Scientist: The surface this nanobody covers combines a helical face with neighbouring strands and loops. It belongs to a DUF6968 domain-containing protein from Actinomadura.

Target: MEVMATRRLTLEQRGGQSEVLVQLAQPQQDEHGDFVCLLEIAGLGEEHRYPSHGVDGIQALQLALKTASAVLDAHARQGATLRWNDETNLGFDS

Starting nanobody: QVQLQESGGGLVQAGGSLRLSCAASGNTRRINVIGWYRQAPGKEREFVAAIIGEDYTLYADSVKGRFTISRDNAKNTVYLQMNSLKPEDTAVYYCASNFGEYWGQGTQVTVSS

In silico complex, binder last:
């Protein structure tokens, strides 16, 4: 995975903090002519690895970012406290 | 191009159940997320549930515990199992892909008291 961008979040739990790592790969054209952007989110206690396909690299990237926002928002609604730069706004504009 | 077709709507009494289906066709490789939305008369369309990838599911608070979204990859079909239905669940239910890039035509669900 050729990582294009990374965001580090903190996950607050009872008496401690851990790191959540959001990584986006550089969009790449596949054998079908679609662009694929791989999203990985580590540190949520389960694996989150999602390819997003688009007509071009921008569409693939936009879908990957929307997917990241949706996954992170779901964990927050389940009671997780996630922060970016010490704020609960994670910066994905969901 | 992606096409989505809903089915399974109908009339049901309160407390009853329905299962909606969303069949996807066309370039299904471009479907990264499938979700259900609903619109009641005079109200805005609202999120109900979604499935991301193979098995990561999301629910609106109003349906959590009553509705279950699932996927059958062999059929390119996503299901919404709706249990313990209430009159407030009456709406047109829409299947959508990729957070609203493609929409189905909708299927009517009517819950009588």
């Amino acid at each position: 995975m050729e990582v294009m961008a990374t965001r580090r979040l903190t996950l607050e739990q009872r008496g401690g903090q851990s790191e959540v790592l959001v990584q986006l790969a550089q969009p790449q054209q596949d054998e079908h002519g679609d662009f694929v952007c791989l999203l990985e989110i580590a540190g949520l206690g389960e694996e989150h690895r999602y390819p997003s396909h688009g007509v071009d690299g921008i569409q693939a990237l936009q879908l990957a970012l929307k997917t990241a926002s949706a996954v992170l928002d779901a964990h927050a609604r389940q009671g997780a406290t996630l922060r970016w730069n010490d704020e609960t706004n994670l910066g994905f504009d969901s | 191009q992606v096409q989505l077709q809903e089915s399974g709507g109908g009339l049901v009494q309160a407390g009853g159940s329905l299962r909606l289906s969303c069949a996807a066709s066309g370039n299904t490789r471009r479907i990264n997320v499938i979700g259900w939305y609903r619109q009641a008369p005079g109200k805005e369309r609202e999120f109900v549930a979604a499935i991301i990838g193979e098995d990561y599911t999301l629910y609106a608070d109003s349906v959590k515990g009553r509705f279950t979204i699932s996927r059958d990859n062999a059929k390119n079909t996503v299901y919404l199992q709706m249990n313990s239905l209430k009159p407030e669940d009456t709406a047109v239910y829409y299947c959508a892909s990729n957070f609203g890039e493609y929409w189905g035509q909708g299927t009517q669900v009517t819950v009588s008291s």

Numbering runs sequentially along each chain, without an antibody scheme. How are changes judged?

Colleague: Every structure and effect on binding here is a computer prediction, not a measurement. Each round changes the binder and compares it with the current lead.

Scientist: E101 in CDR3 only grazes the target's Q59 and L63. Does E101N disrupt association?

Colleague: No, predicted association is essentially unaffected. Asparagine is just as peripheral, so the lost charge probably matters little.

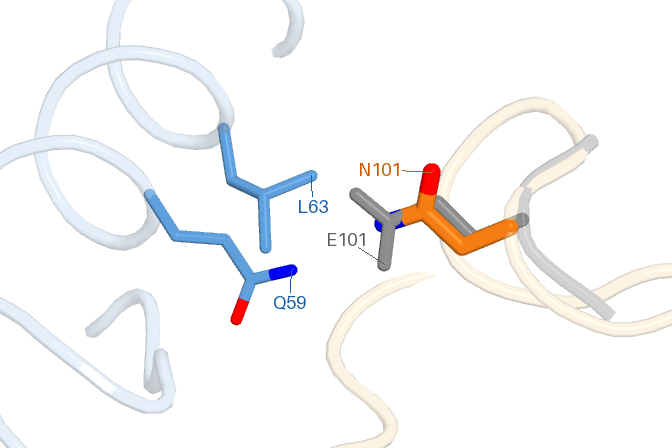
E101N near the target's Q59 and L63, with the old side chain gray, the new one orange and target residues blue. Each close-up shows one of several predicted models, with close polar atoms joined by dashes; the discussion ignores those that don't recur across predictions.

Scientist: L58 in CDR2 rests on the target's A74. Would you call L58I a stronger or weaker binder?

Colleague: Stronger, as modelled, and it becomes the current lead. Isoleucine reaches both A70 and A74, while the binder's E101 settles against the target's L63. Branching nearer the backbone may suit those small helical side chains in this setting.

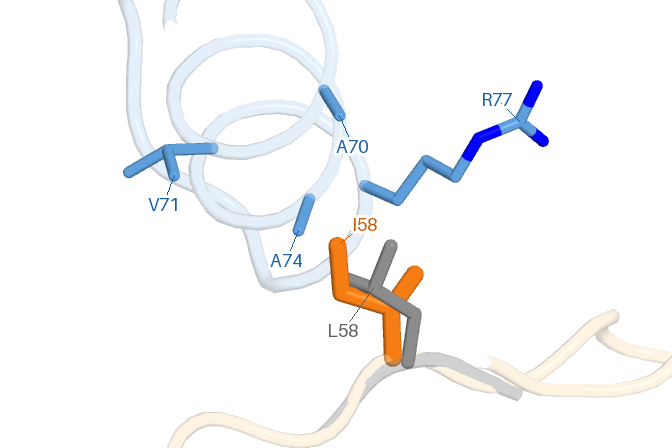
L58I with the target's A70, V71, A74 and R77.

Scientist: The binder's Y56 lies against the target's H48 and V71 and hydrogen-bonds to H75. Its F99 covers the target's K66, T67 and A70. Does Y56S/F99I strengthen binding?

Colleague: No, predicted binding gets far weaker, and no reliable pose emerges. Losing two aromatic rings plausibly removes too much packing, though their effects cannot be separated.

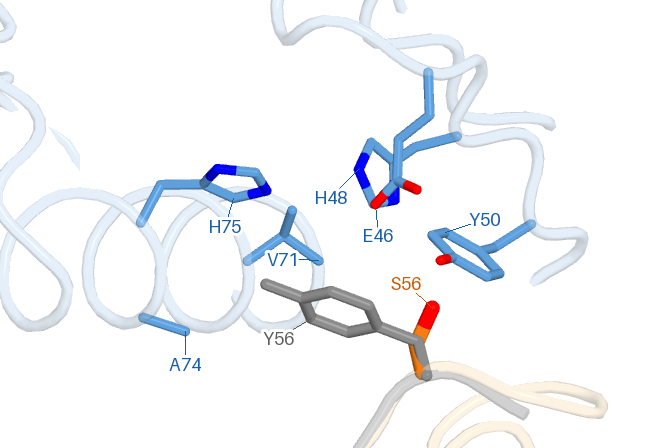
Y56S laid onto the earlier pose, with the target's H48, V71 and H75.

Scientist: R29 in CDR1 touches the target's H32, forms a salt bridge with D34 and bonds through its backbone to H53. Claim: R29N and the current lead bind about equally. True or false?

Colleague: True, by prediction. Asparagine makes only a hydrogen bond to H32, suggesting that this arginine's salt bridge is dispensable.

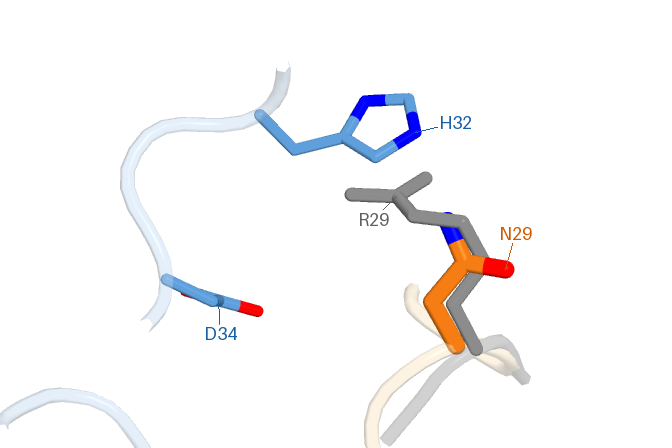
R29N with the target's H32 and D34.

Scientist: The binder's Y56 meets the target's H48, V71 and H75, and its N98 meets L63. Does binding get worse or better with Y56H/N98F?

Colleague: Much worse, the prediction says, with no trustworthy pose. Histidine may be too small and polar, or phenylalanine too bulky, but neither is isolated.

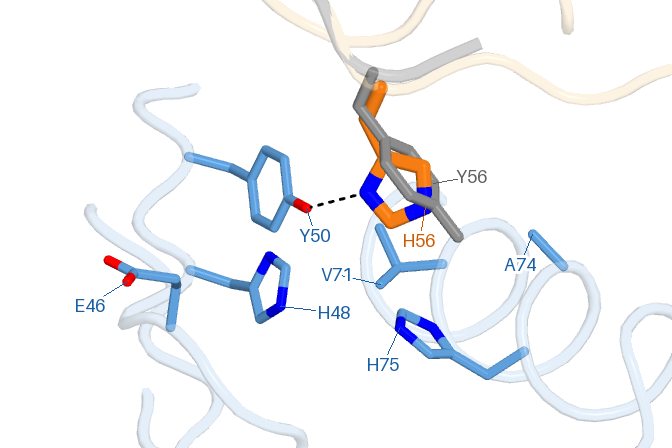
Y56H with the target's H48, V71 and H75.

Scientist: The binder's I34 has no lasting target contact, while Y56 still has the same partners. What's the verdict on I34M/Y56F?

Colleague: Favourable: computed binding improves, and both changes enter the current lead. M34 also stays off the target. F56 gives up the hydrogen bond but packs against the target's H48, V71, A74 and H75. The binder's N32 and F99 gain contact with L63, while E101 loses its contacts. Nonpolar packing may help, but neither change can take the credit alone.

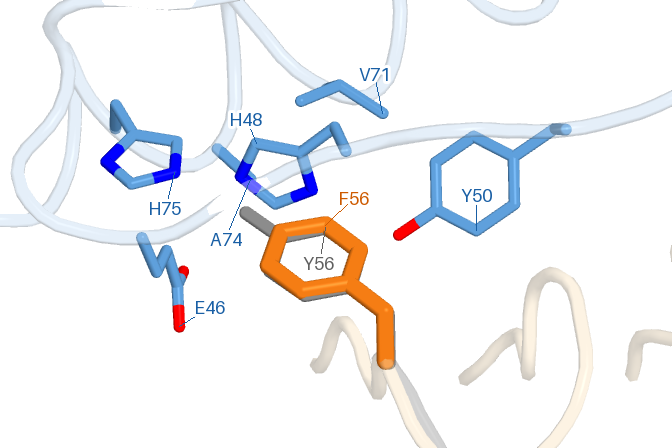
Y56F with the target's H48, V71, A74 and H75.

Scientist: The binder's I58 covers the target's A70 and A74. Does I58Y disrupt association?

Colleague: No, modelled association is about the same. Tyrosine covers the same alanines, so there seems to be room for a ring but no reward. I58 stays.

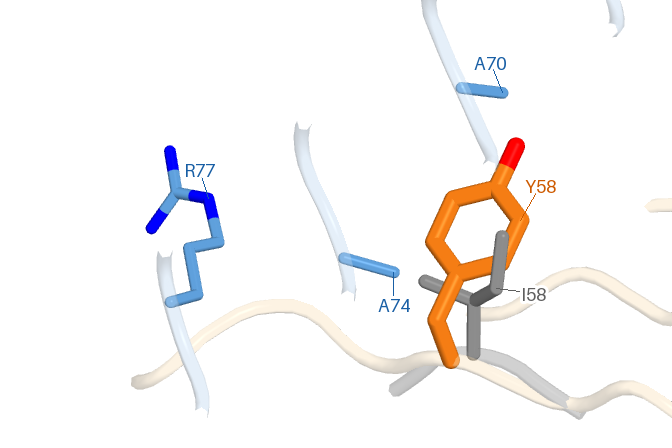
I58Y with the target's A70, A74 and R77.

Scientist: Y59 in CDR2 just brushes the target's R77. Would Y59N be stronger or weaker?

Colleague: Neither; predicted binding is comparable. N59 hydrogen-bonds to R77 through its own backbone, which needs no particular side chain.

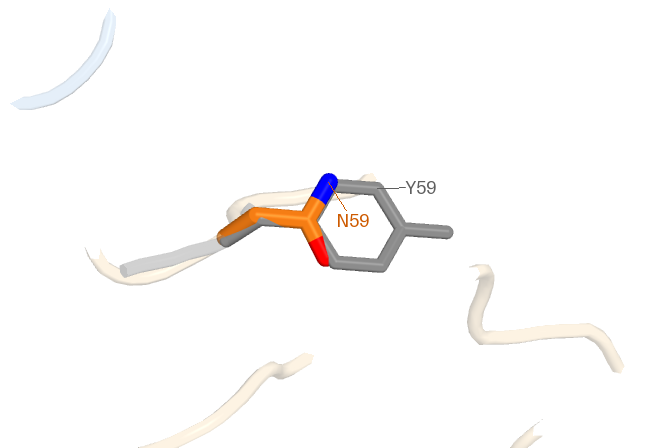
Y59N, with no target residue close enough to be drawn.

Scientist: The binder's F99 now spans the target's L63, K66, T67 and A70. Does F99G strengthen binding?

Colleague: No, computed binding is far weaker. Glycine makes no steady contact, and CDR1's contacts rearrange. The ring probably anchors CDR3 by covering the helix's nonpolar atoms.

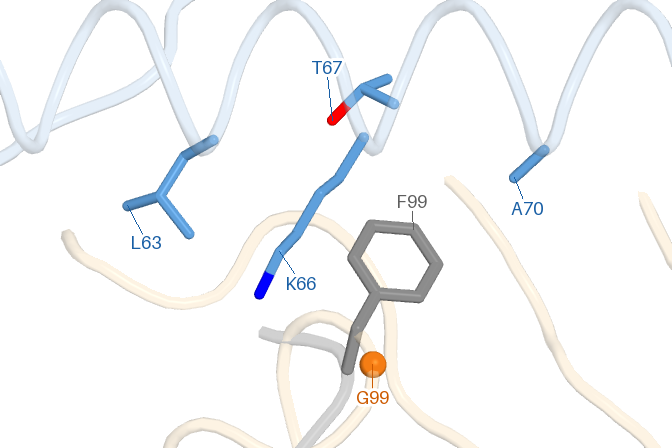
F99G with the target's L63, K66, T67 and A70.

Scientist: N32 in CDR1 sits against the target's S52 and L63 and hydrogen-bonds to H53. Claim: N32D binds about as well as the current lead. True or false?

Colleague: False; it is predicted to bind better and becomes the current lead. Aspartate keeps those neighbours, packs against H53 and bonds to both its backbone and side chain. A similarly sized, charged acceptor probably suits this spot better.

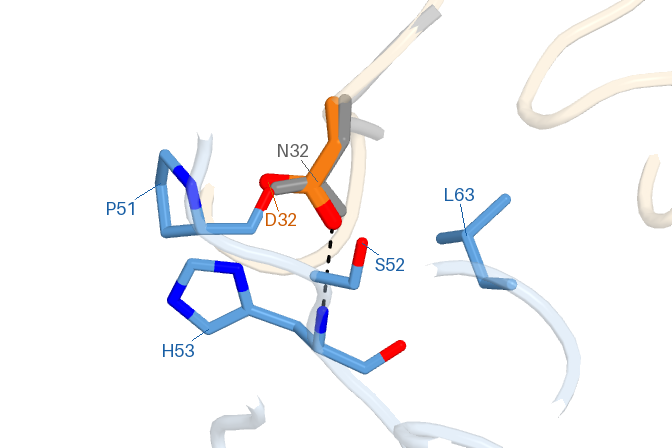
N32D with the target's P51, S52, H53 and L63.

Scientist: Back to the binder's F99, lying across the target's L63, K66, T67 and A70. Is binding worse or better with F99E?

Colleague: Far worse, according to the model. Glutamate touches only K66, and the binder's D32 and N98 lose contact with L63. An opposite charge beside the lysine apparently cannot replace broad hydrophobic coverage.

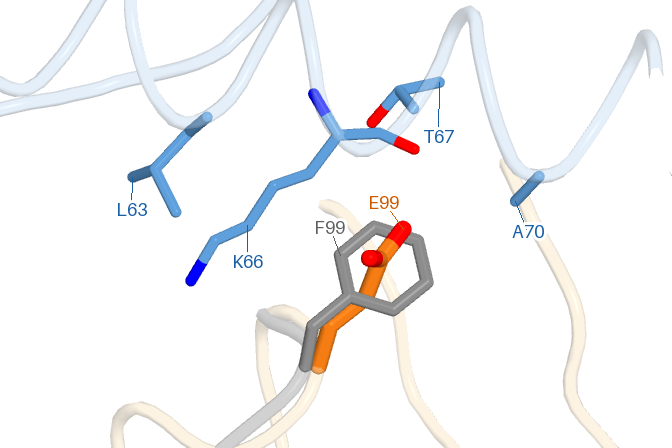
F99E with the target's L63, K66, T67 and A70.

Scientist: The binder's I58 touches the target's A70 and A74. What's the verdict on reverting it, I58L?

Colleague: Neutral, with predicted binding about unchanged, so I58 remains. Leucine touches only A70. Isoleucine's earlier advantage may depend on its surroundings; the contacts don't explain the difference.

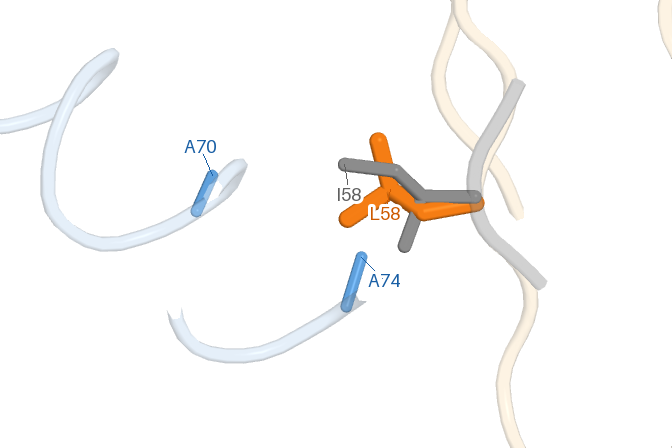
I58L with the target's A70 and A74.

Scientist: The binder's F56 contacts the target's H48, V71, A74 and H75, with I58 on A70 and A74. Does F56Y/I58L disrupt association?

Colleague: No, computed association holds about level, and the current lead stands. Tyrosine keeps H48 and V71, while leucine only skims the alanines. Either ring seems adequate here, which cautions against crediting the earlier gain to Y56F alone.

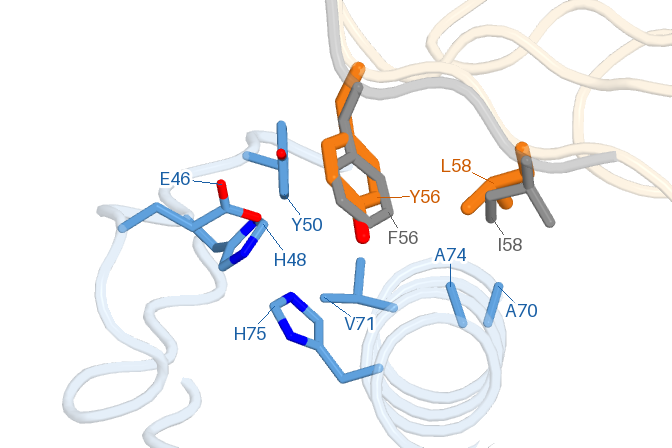
F56Y/I58L with the target's H48, A70, V71, A74 and H75.

Scientist: The binder's D32 nestles against the target's S52, H53 and L63, hydrogen-bonding to H53. Would D32E be stronger or weaker?

Colleague: Weaker, in the prediction. Glutamate lies against the target's Y50 and P51 instead, losing the bonds to H53. The charge is unchanged, so the extra carbon probably puts it out of position.

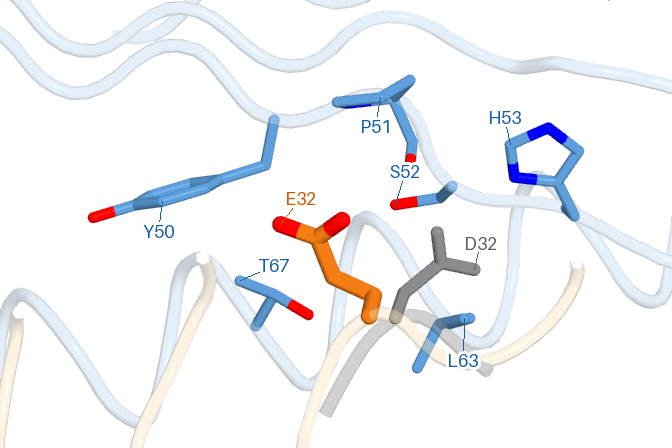
D32E with the target's Y50, P51, S52 and H53.

Scientist: I52 in CDR2 packs against the target's Y50 and T67. Does I52T strengthen binding?

Colleague: No, modelled binding gets much weaker. Threonine has no stable contact, the binder shifts, and its R30 loses a salt bridge to the target's D34. A smaller, more polar residue probably cannot brace the strand and helix together.

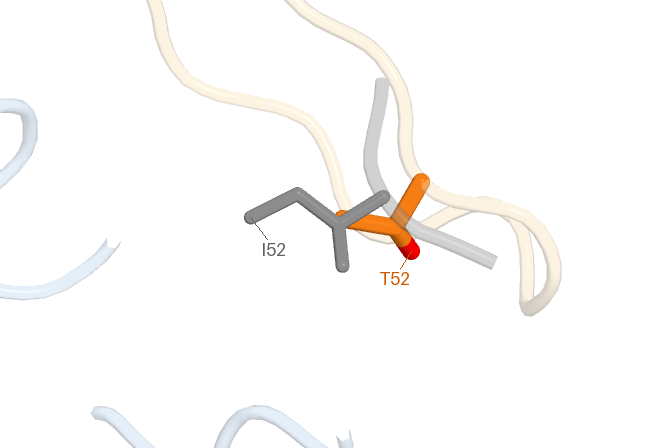
I52T, with the old binder laid onto the new pose and no target residue close enough to be drawn.

Scientist: R30 in CDR1 touches the target's D34, H53 and V55, with that salt bridge to D34. Claim: R30T binds about as well as the current lead. True or false?

Colleague: True, as computed. Threonine still touches D34 and H53, so the salt bridge appears optional. R30 stays.

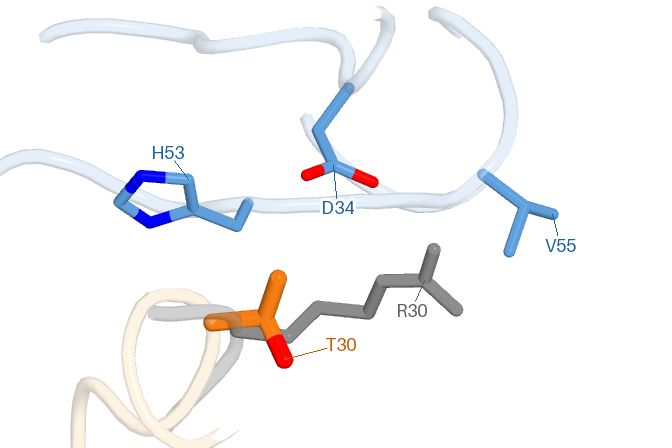
R30T with the target's D34, H53 and V55.

Scientist: Again the binder's I52, against the target's Y50 and T67: is binding worse or better with I52W?

Colleague: Worse, by prediction. Tryptophan keeps both partners, adds A70 and hydrogen-bonds to T67. But the binder's F56 loses A74 and H75, and I58 loses A70, so the large ring probably displaces its neighbours.

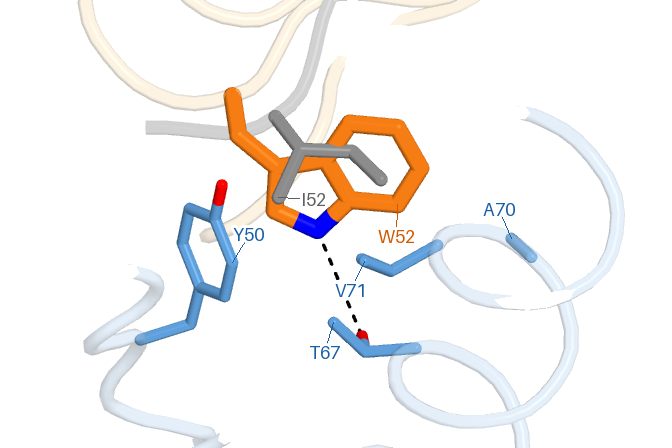
I52W with the target's Y50, T67, A70 and V71.

Scientist: The binder's E101 lightly touches the target's Q59 and L63. What's the verdict on E101Q?

Colleague: Neutral; expected binding is about unchanged. Glutamine makes the same glancing contacts, again suggesting that charge matters little here.

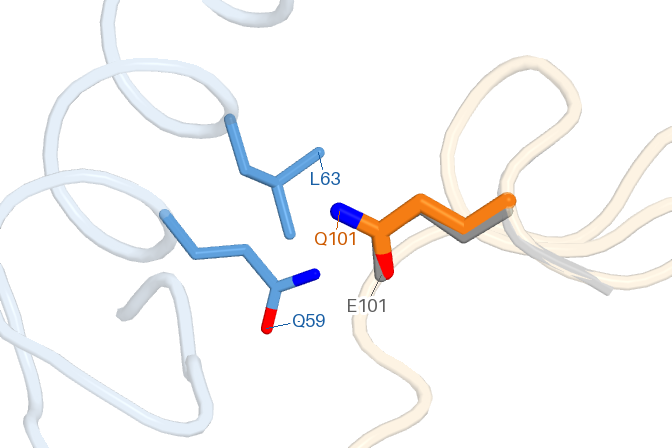
E101Q with the target's Q59 and L63.

Scientist: Which design comes out best overall?

Colleague: The one carrying N32D/I34M/Y56F/L58I. It has a confidently modelled interface and is predicted to bind far better than the start.

Final nanobody: QVQLQESGGGLVQAGGSLRLSCAASGNTRRIDVMGWYRQAPGKEREFVAAIIGEDFTIYADSVKGRFTISRDNAKNTVYLQMNSLKPEDTAVYYCASNFGEYWGQGTQVTVSS

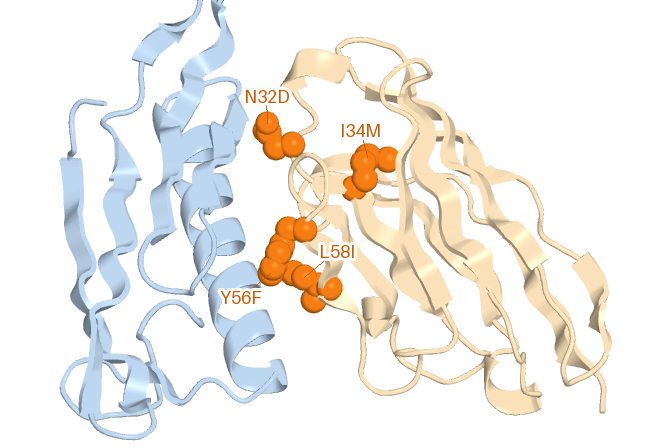
The final complex, with the target pale blue, the binder pale orange and side chains that differ from the start as orange spheres.

Scientist: So what does this target want from a binder?

Colleague: The predictions favor nonpolar coverage of the helical face and a precise polar contact on the adjoining strand. They favor phenylalanine at binder position 99, across the target's L63, K66, T67 and A70, and a medium hydrophobic residue, isoleucine, at 52, against Y50 and T67. At binder position 32, short, acidic aspartate does best, bonding to the target's H53.

Phenylalanine or tyrosine serves at binder position 56, beside the target's H48 and V71, while 58 accepts isoleucine, leucine or tyrosine near A70 and A74. Binder positions 29, 30, 59 and 101 tolerate the replacements tried.

The predictions argue against glycine or glutamate at 99, threonine or tryptophan at 52, and lengthening the acid at 32. Serine and histidine at 56 are suspect too, though each appears only alongside another change.